Notebook on a designed minibinder against a DUF433 domain-containing protein

The target was a DUF433 domain-containing protein from Planctomycetia, possibly one domain of a longer chain. Both the structures and the outcomes below came from computer prediction; nothing was measured at the bench.

Target sequence: MSTTLETTLVRTPDTCGGRLRIDGTRMTVGHIVWLTRQGLSAEQIVEQHPQRTLGEIHTVLAWYYDHREAFDAEMAEDNECDEAAARQWADKAS

Starting binder sequence: NFIEHLLKRIRDAYDEQMDTMPPAEKISPEDFESFLSLLEKVLEKLEKGEAESVSKKEKESIRRVLKRMPSPQMENLKNIINRHLQ

Predicted starting complex, target first:
Amino acid sequence: MSTTLETTLVRTPDTCGGRLRIDGTRMTVGHIVWLTRQGLSAEQIVEQHPQRTLGEIHTVLAWYYDHREAFDAEMAEDNECDEAAARQWADKAS
Amino acid sequence: NFIEHLLKRIRDAYDEQMDTMPPAEKISPEDFESFLSLLEKVLEKLEKGEAESVSKKEKESIRRVLKRMPSPQMENLKNIINRHLQ
Repeated sequence: MSTTLETTLVRTPDTCGGRLRIDGTRMTVGHIVWLTRQGLSAEQIVEQHPQRTLGEIHTVLAWYYDHREAFDAEMAEDNECDEAAARQWADKAS
Repeated sequence: NFIEHLLKRIRDAYDEQMDTMPPAEKISPEDFESFLSLLEKVLEKLEKGEAESVSKKEKESIRRVLKRMPSPQMENLKNIINRHLQ
């Protein structure tokens, strides 16, 4: 017998800027990772976000730990694009 | 255009909050749109070299709303905005 996880992670260009998220929600993988870095357990995340389930949170965390290096680089690249745009704007405005 | 870029990034972060935060912690759509309008006007003043026309109250209003949008995208965006508001 073969089973699959109930939680699907998706990217949709017009939703959350195309960031990886729990399908059917606007809860991104990056947001959940960020909450864990703030010290929240999966249980505490569900307490703050009662529409989410522990299964969803643990699916996200399992995916994250399997893709950690590449995903962290993606988030850092987003920050760098913002910084580059800000520098260009500051130069032009001065 | 940086102003368009920044406003879009902030709106994306706000949309994420609509599904992710308890209702008591969410910024109302009305307050959020007022914040975006104020931020746009302030950034336009800075772009024109009119920084002295940005009041302390305007800066505080922007900072107050930024603190209510805790997300990974907003952490870096807050730093960018605050550097230009002093």

The starting design was an 86-residue helical minibinder, placed mainly through its helices 1, 2 and 4. On helix 1, binder Phe2 packed against target Ala85, Ala86 and Trp89, while His5 hydrogen-bonded to target Asp82. Arg9 formed a salt bridge with Asp82 but also lay near target Arg19, a like charge. Further along, Glu16 and Asp19 met target Thr28 and Arg26, and Thr20 packed on Met27 and His31. From helix 2, Leu43, Leu46 and Glu47 gathered around target Trp89. From helix 4, Pro72 and Glu75 packed against target Trp34, Leu77 and Ile80 covered the Asp82 region, and Arg83 paired with target Glu83.

Trial 1. Swapped into the best design so far, the Met18 to Leu replacement was predicted not to alter binding to the target. Residue 18 lies on binder helix 1 and had no steady target contact with either side chain. Exchanging one greasy residue for another away from the contacts probably gave the interface little to respond to. The replacement was not carried forward.

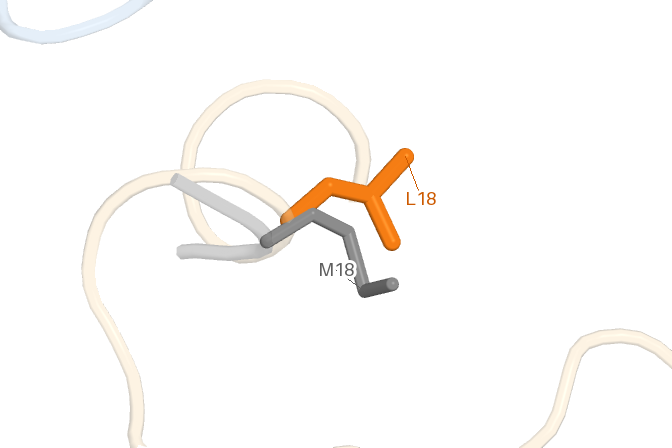
Close-up of binder Met18 to Leu, with the old side chain in gray and the new one in orange; no target residue, which would be blue, is close enough to be drawn. Here and below, any dashes link polar atoms that lie close in one sampled model; the text goes by what most predictions agree on, which may be fewer bonds.

Trial 2. When introduced into this binder, Leu36 to Ile had no predicted effect on binding. Position 36 is on helix 2, and neither side chain made a steady target contact. The two are similar in size and equally nonpolar, which likely explains the quiet result. Leu36 was kept.

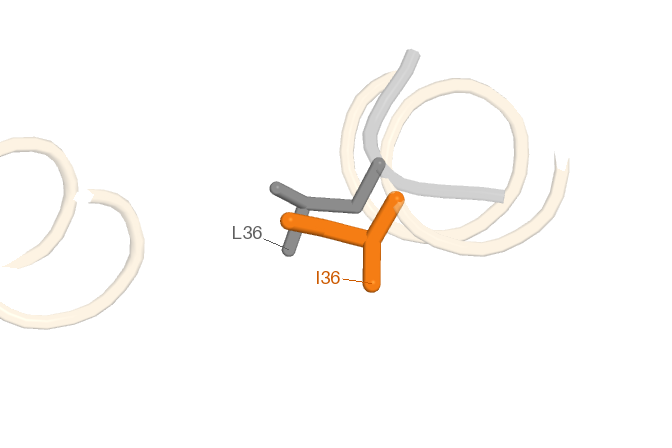
Close-up of binder Leu36 to Ile, with no target residue close enough to be drawn.

Trial 3. Modeling suggested that, upon replacement of Leu77 with Phe, the binder retained its affinity for the target. On helix 4, Leu77 packed on target Asp82, and the larger aromatic ring did the same. Nearby contacts were reshuffled: binder Ile3 and His5 gained packing on Trp89 and Ala85, while Glu47 lost its hydrogen bond to Trp89 and Gln73 its packing on Arg19. These gains and losses may have roughly cancelled. Leu77 stayed.

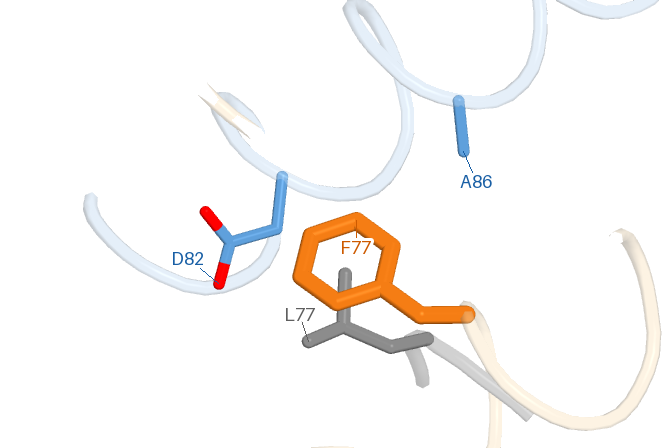
Close-up of binder Leu77 to Phe beside target Asp82 and Ala86.

Trial 4. The Asp19 to Glu variant was predicted to bind about as well as the best design so far. Asp19, on helix 1, had a salt bridge with target Arg26 and a hydrogen bond to that residue's backbone. Glu19 kept only the packing on Arg26. Neighboring Glu16 also exchanged a hydrogen bond to Thr28 for packing on Cys16. The contacts alone would suggest a cost, so they do not explain the even result. Asp19 was retained.

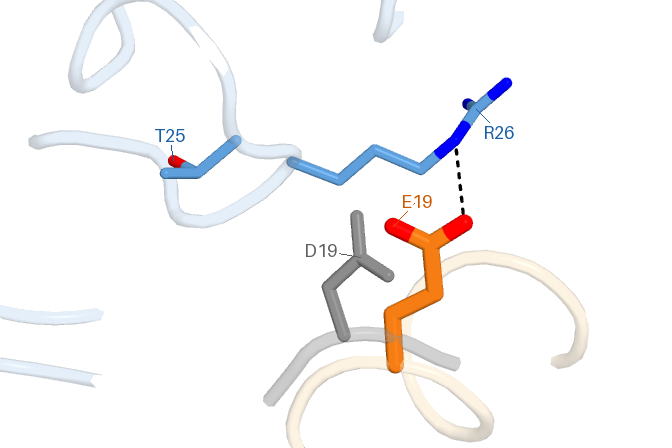
Close-up of binder Asp19 to Glu beside target Thr25 and Arg26.

Trial 5. Put simply, Lys26 to Arg was predicted to make this binder stick to the target more tightly, and Arg26 was carried forward. The residue sits in a binder loop, positively charged before and after, with no steady target contact in either form. Glu16 again traded its Thr28 hydrogen bond for packing on Cys16, but that same shift accompanied no gain in trial 4. The contacts leave the improvement unexplained.

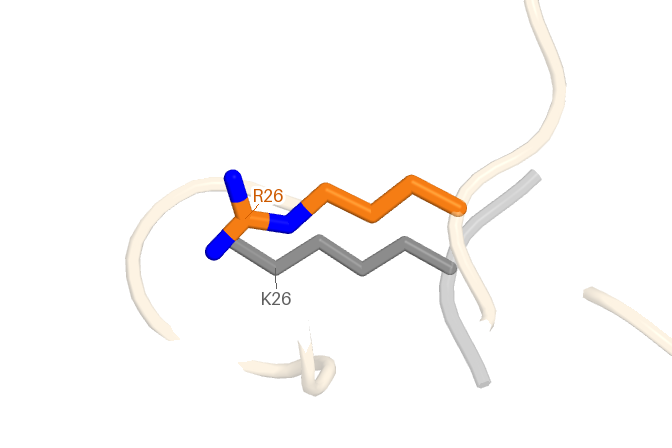
Close-up of binder Lys26 to Arg, with no target residue close enough to be drawn.

Trial 6. Entry: Ile80 to Arg, binder against the target, a large predicted regression from the best design so far. Ile80, on helix 4, packed on target Asp82, Glu83 and Ala86. With Arg there, the model no longer settled on a reliable placement, so no new contacts can be read. Despite the acidic neighbors, a long charged chain was probably a poor substitute for a compact nonpolar one. Ile80 was restored.

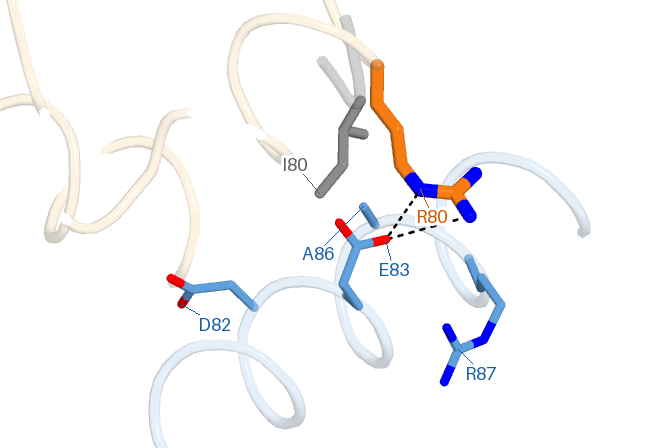
Close-up of binder Ile80 to Arg beside target Asp82, Glu83, Ala86 and Arg87.

Trial 7. Swapped into the best design so far, Val65 to Phe was predicted to leave binding unaltered. Residue 65 is on helix 3, and neither Val nor the bulkier Phe made a steady target contact. Its distance from the interface probably accounts for the result. Val65 remained.

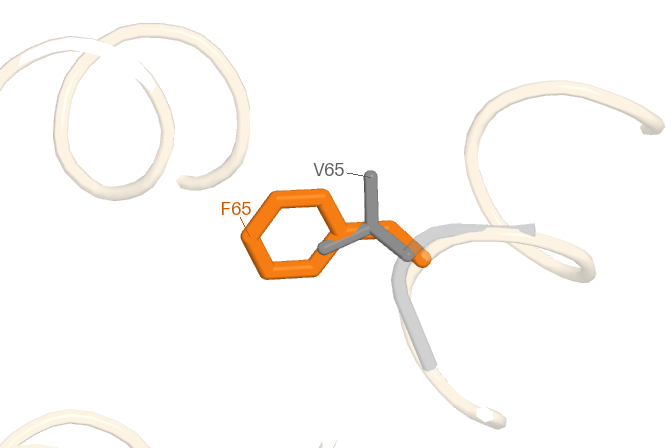
Close-up of binder Val65 to Phe, with no target residue close enough to be drawn.

Trial 8. When introduced together, His5 to Tyr, Met18 to Leu and His84 to Ile were predicted to improve binding, and all three were carried forward. Tyr5 kept the hydrogen bond to target Asp82 and added packing on Asp82 and Ala85, as might be expected of a larger aromatic side chain that is still polar. Residue 18 only grazed target Arg26 in both forms, and Ile84 continued to pack on Trp89. The trial could not divide the credit among the three.

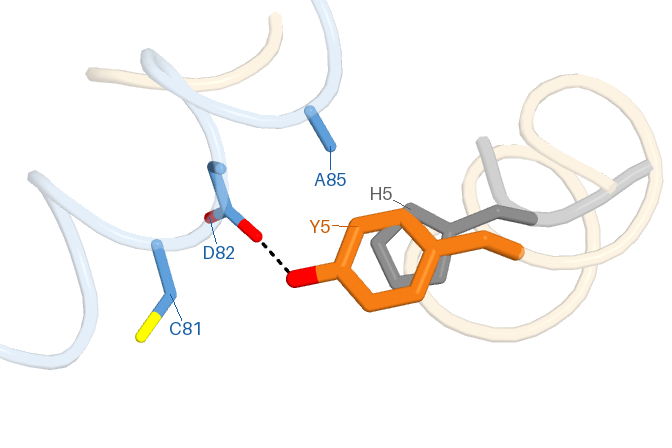
Close-up of binder His5 to Tyr beside target Cys81, Asp82 and Ala85.

Trial 9. Modeling suggested that, upon the joint replacements Asn1 to Ser, Lys56 to Glu and Pro70 to Lys, the binder retained its affinity for the target. Residue 1, in a terminal loop, and residue 56, on helix 3, made no steady target contact in any form. Pro70, in the loop before helix 4, had only a marginal contact with target Trp34, and so did Lys70. With so little changed at the interface, an even result is unsurprising. None of the three was kept.

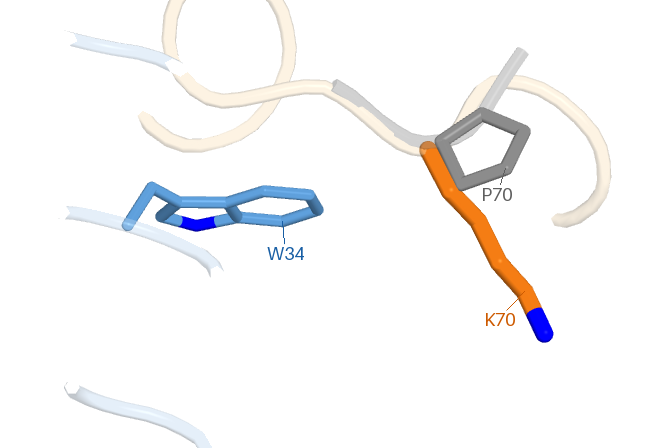
Close-up of binder Pro70 to Lys beside target Trp34.

Trial 10. The variant combining Tyr5 to Leu, Leu43 to Met and Glu75 to Tyr was predicted to bind less avidly than the best design so far. Leu5 lost the hydrogen bond to target Asp82 and most of the packing there. Met43 packed more firmly on Trp89, but Tyr75 lost the hydrogen bond that Glu75 had made to Trp34. Glu16 also lost its salt bridge with Arg19, while regaining a hydrogen bond to Thr28. Lost polar contacts may explain the decline, though the responsible replacement was not isolated. All three were dropped.

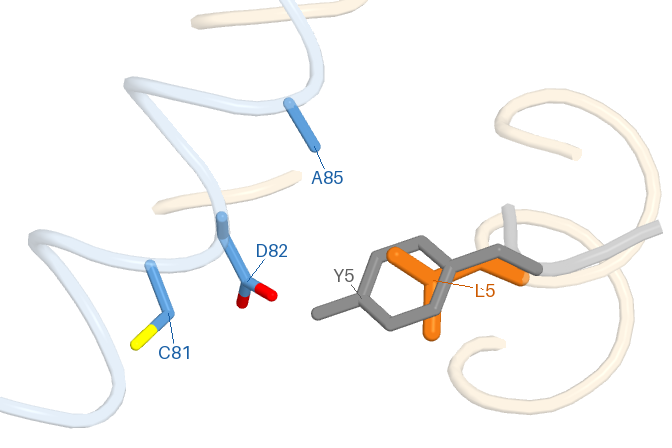
Close-up of binder Tyr5 to Leu beside target Cys81, Asp82 and Ala85.

Trial 11. Put simply, Tyr5 to His, Val65 to Phe and Pro70 to Lys together were predicted to make this binder stick just as before. His5 preserved the hydrogen bond to target Asp82 but gave up Tyr5's packing. Phe65 remained clear of the target, and Lys70 touched Trp34 as slightly as Pro70 had. Elsewhere, Glu75 gained packing on Trp34 while Leu46 lost packing on Trp89. Keeping the polar link at position 5 may have helped hold binding level. The set was not carried forward.

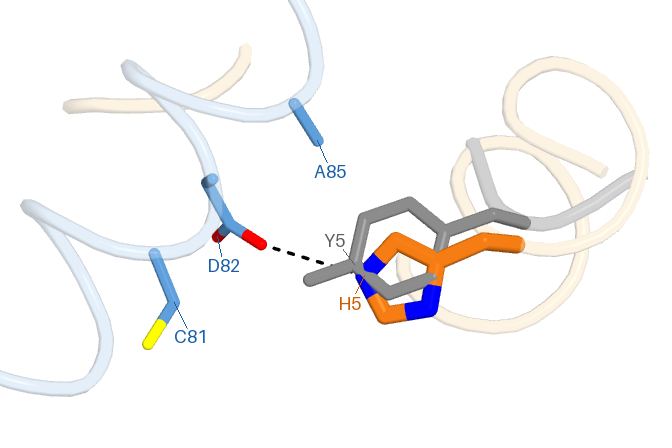
Close-up of binder Tyr5 to His beside target Cys81, Asp82 and Ala85.

Trial 12. Entry: Leu36 to Ile, binder against the target, no predicted change from the best design so far. This repeated trial 2 in a binder that now carried Arg26, Tyr5, Leu18 and Ile84. Position 36 on helix 2 still had no steady target contact, and the similarity of the two side chains again offers a likely reason. Leu36 was kept.

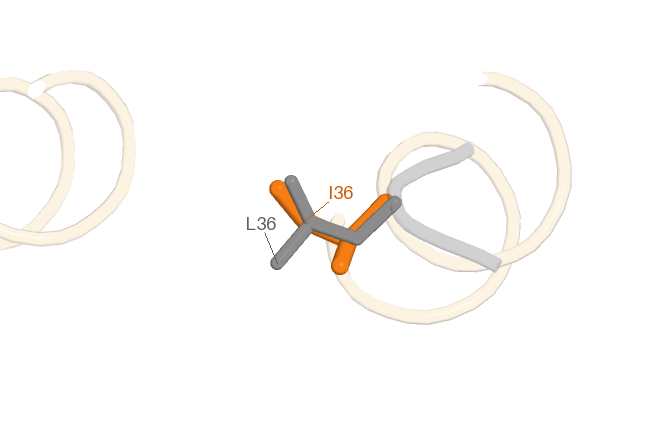
Close-up of binder Leu36 to Ile in the updated design, with no target residue close enough to be drawn.

Trial 13. Swapped in together, Phe2 to Leu, Arg9 to Tyr and Glu16 to Gln were predicted to impair binding severely. On helix 1, Phe2 had packed on target Ala85, Ala86 and Trp89, Arg9 had paired with Asp82, and Glu16 had paired with Arg19. The replacements removed an aromatic ring and two charges facing opposite charges, a plausible cause of the collapse. No dependable arrangement was predicted afterward, and the damage cannot be assigned to one position. All three originals were restored.

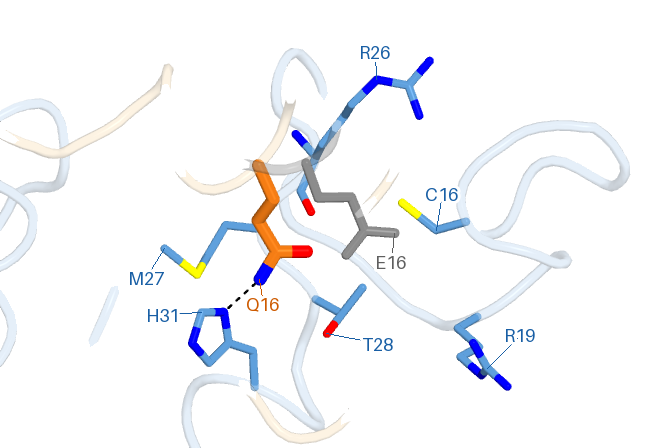
Close-up of binder Glu16 to Gln beside target Cys16, Arg19, Arg26, Met27, Thr28 and His31.

Trial 14. When introduced into this binder, Ser71 to Gly had no predicted effect on binding. Residue 71 lies in the loop leading into helix 4, where Ser only brushed target His31 and Trp34. Gly did likewise, and nearby Gln73 gained a hydrogen bond to Arg19. Both residues are small, so the local fit was probably little disturbed. Ser71 stayed.

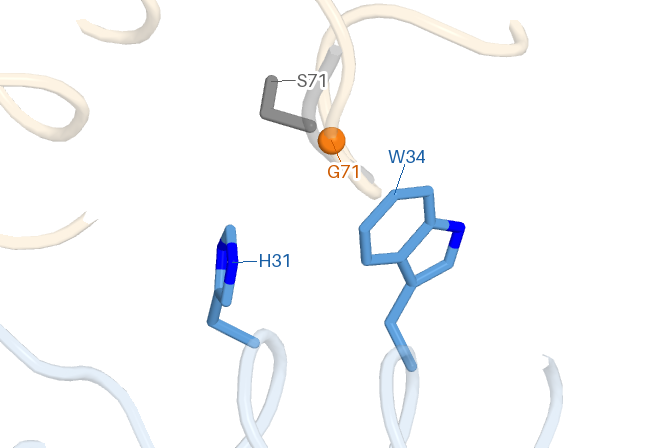
Close-up of binder Ser71 to Gly beside target His31 and Trp34.

Trial 15. Modeling suggested that, upon Tyr5 to His, Met21 to Gln and Glu40 to Arg together, the binder gained affinity for the target; all three were carried forward. His5 kept the hydrogen bond to target Asp82 without Tyr5's packing. Residue 21, in a loop, and residue 40, on helix 2, had no steady target contact before or after. Glu16 gained packing on Arg26, and packing on Trp89 passed from Leu46 to Leu43. These modest shifts do not clearly explain the gain, and no single replacement can claim it.

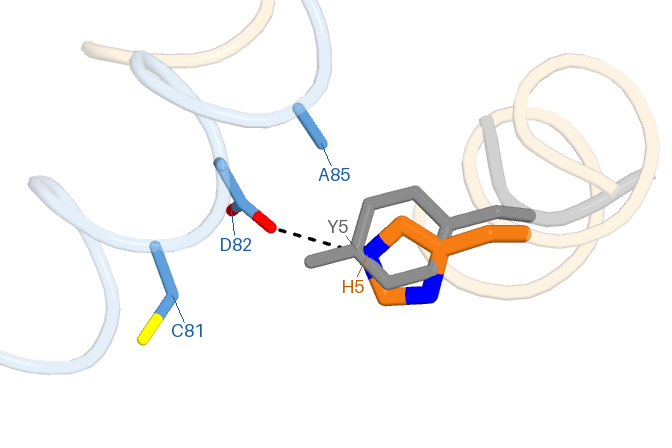
Close-up of binder Tyr5 to His beside target Cys81, Asp82 and Ala85.

Trial 16. The variant with Arg9 to Glu, Leu43 to Met and Leu46 to Met was predicted to bind far less avidly than the best design so far. Arg9's salt bridge with target Asp82 gave way to two negative charges close together. Both Met residues packed on Trp89, so contact there persisted. Arg83 also lost its salt bridge with Glu83. Charge repulsion at position 9 is a likely contributor, though the replacements were not tested apart. None was retained.

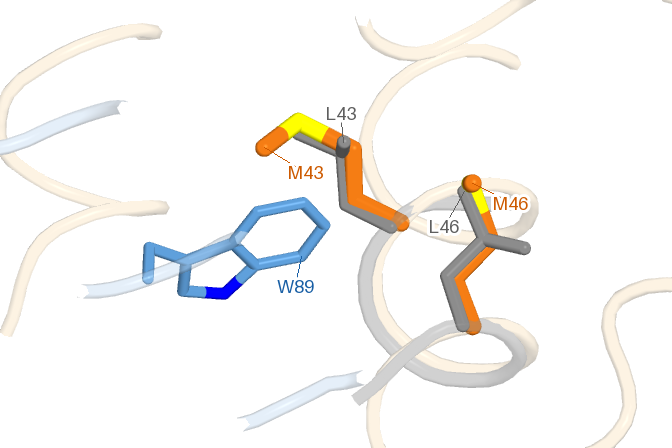
Close-up of binder Leu43 to Met and Leu46 to Met beside target Trp89.

Trial 17. Put simply, Ser71 to Val was predicted to make this binder stick less tightly. In the loop before helix 4, Ser71 had only brushed target His31 and Trp34, whereas Val71 packed on His31. Glu16 gained hydrogen bonds to Thr28 and His31 but lost packing on Cys16 and Arg26. Since small Gly had been tolerated here, Val's extra bulk may have disturbed the fit despite its added contact. Ser71 was restored.

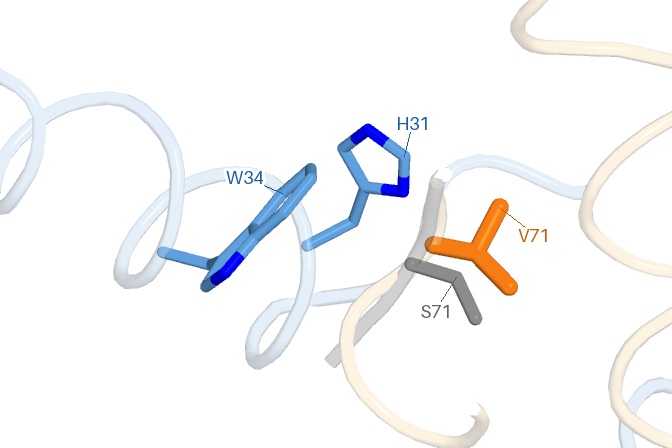
Close-up of binder Ser71 to Val beside target His31 and Trp34.

Trial 18. Entry: Pro70 to Lys, binder against the target, a predicted improvement on the best design so far, and Lys70 was carried forward. Lys70 touched target His31 and Trp34 as lightly as Pro70 had. On helix 1, however, Asp12 gained packing on Gly17 and a hydrogen bond from its own backbone to Arg19. Those additions may have contributed, but the link to position 70 is unclear, and the same replacement had brought no gain within the sets of trials 9 and 11.

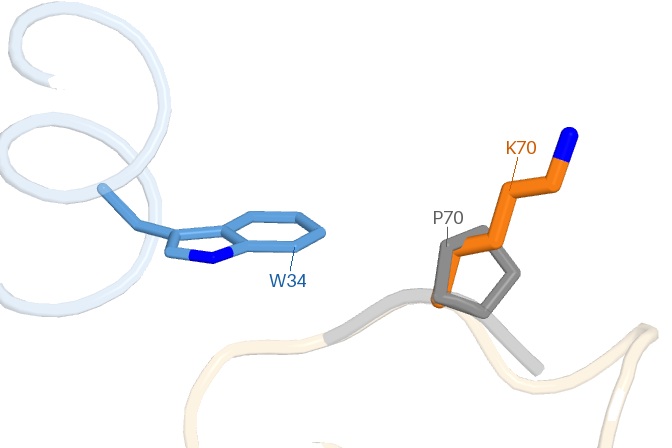
Close-up of binder Pro70 to Lys beside target Trp34.

The overall best was the design from trial 18, predicted to bind far better than the starting binder. It carried Leu18, Gln21, Arg26, Arg40, Lys70 and Ile84, with His5 back in its original form.

Final binder sequence: NFIEHLLKRIRDAYDEQLDTQPPAERISPEDFESFLSLLRKVLEKLEKGEAESVSKKEKESIRRVLKRMKSPQMENLKNIINRILQ

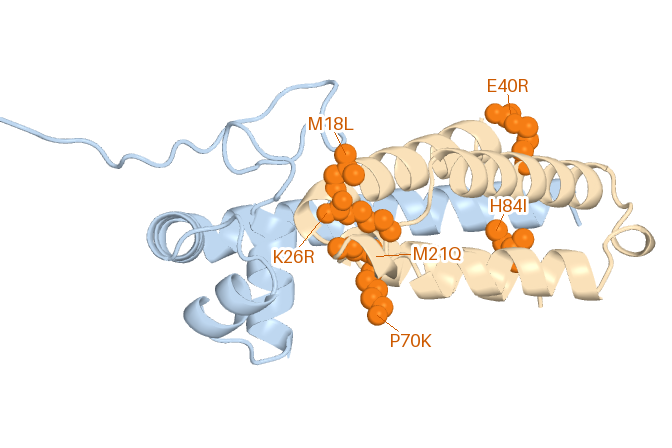
The whole final complex, with the target in pale blue, the binder in pale orange, and the side chains that differ from the start shown as orange spheres.

What this target wants from a binder, as far as these predictions show, is a nonpolar grip bordered by well-matched charges. Around target Ala85, Ala86 and Trp89, the final model used Phe2, Leu43, Leu46 and Ile84. Met at 43 or 46 still packed on Trp89, but appeared only in sets that lost ground, so its own effect is unknown. Ile80 should stay compact and nonpolar: Arg there was strongly disfavored.

Target Asp82 favors a polar partner at position 5, where His and Tyr both kept the hydrogen bond and Leu lost it in a weaker set. It also favors positive Arg9; Glu and Tyr there each appeared in sets that fared far worse. Across the target's Arg19, Arg26 and Arg52, the final model placed acidic Asp15, Glu16 and Asp19. Glu at 19 was tolerated in the starting design, so its exact length seemed less critical.

Near target His31 and Trp34, the predictions favor Pro72 and Glu75 for contact and a small residue at 71, where Ser and Gly were level and Val was worse. Lys70 helped in the final setting, though not in earlier combinations. Changes away from the interface were often neutral, yet Arg26 improved the prediction without touching the target, so distance alone is no proof that a position is unimportant.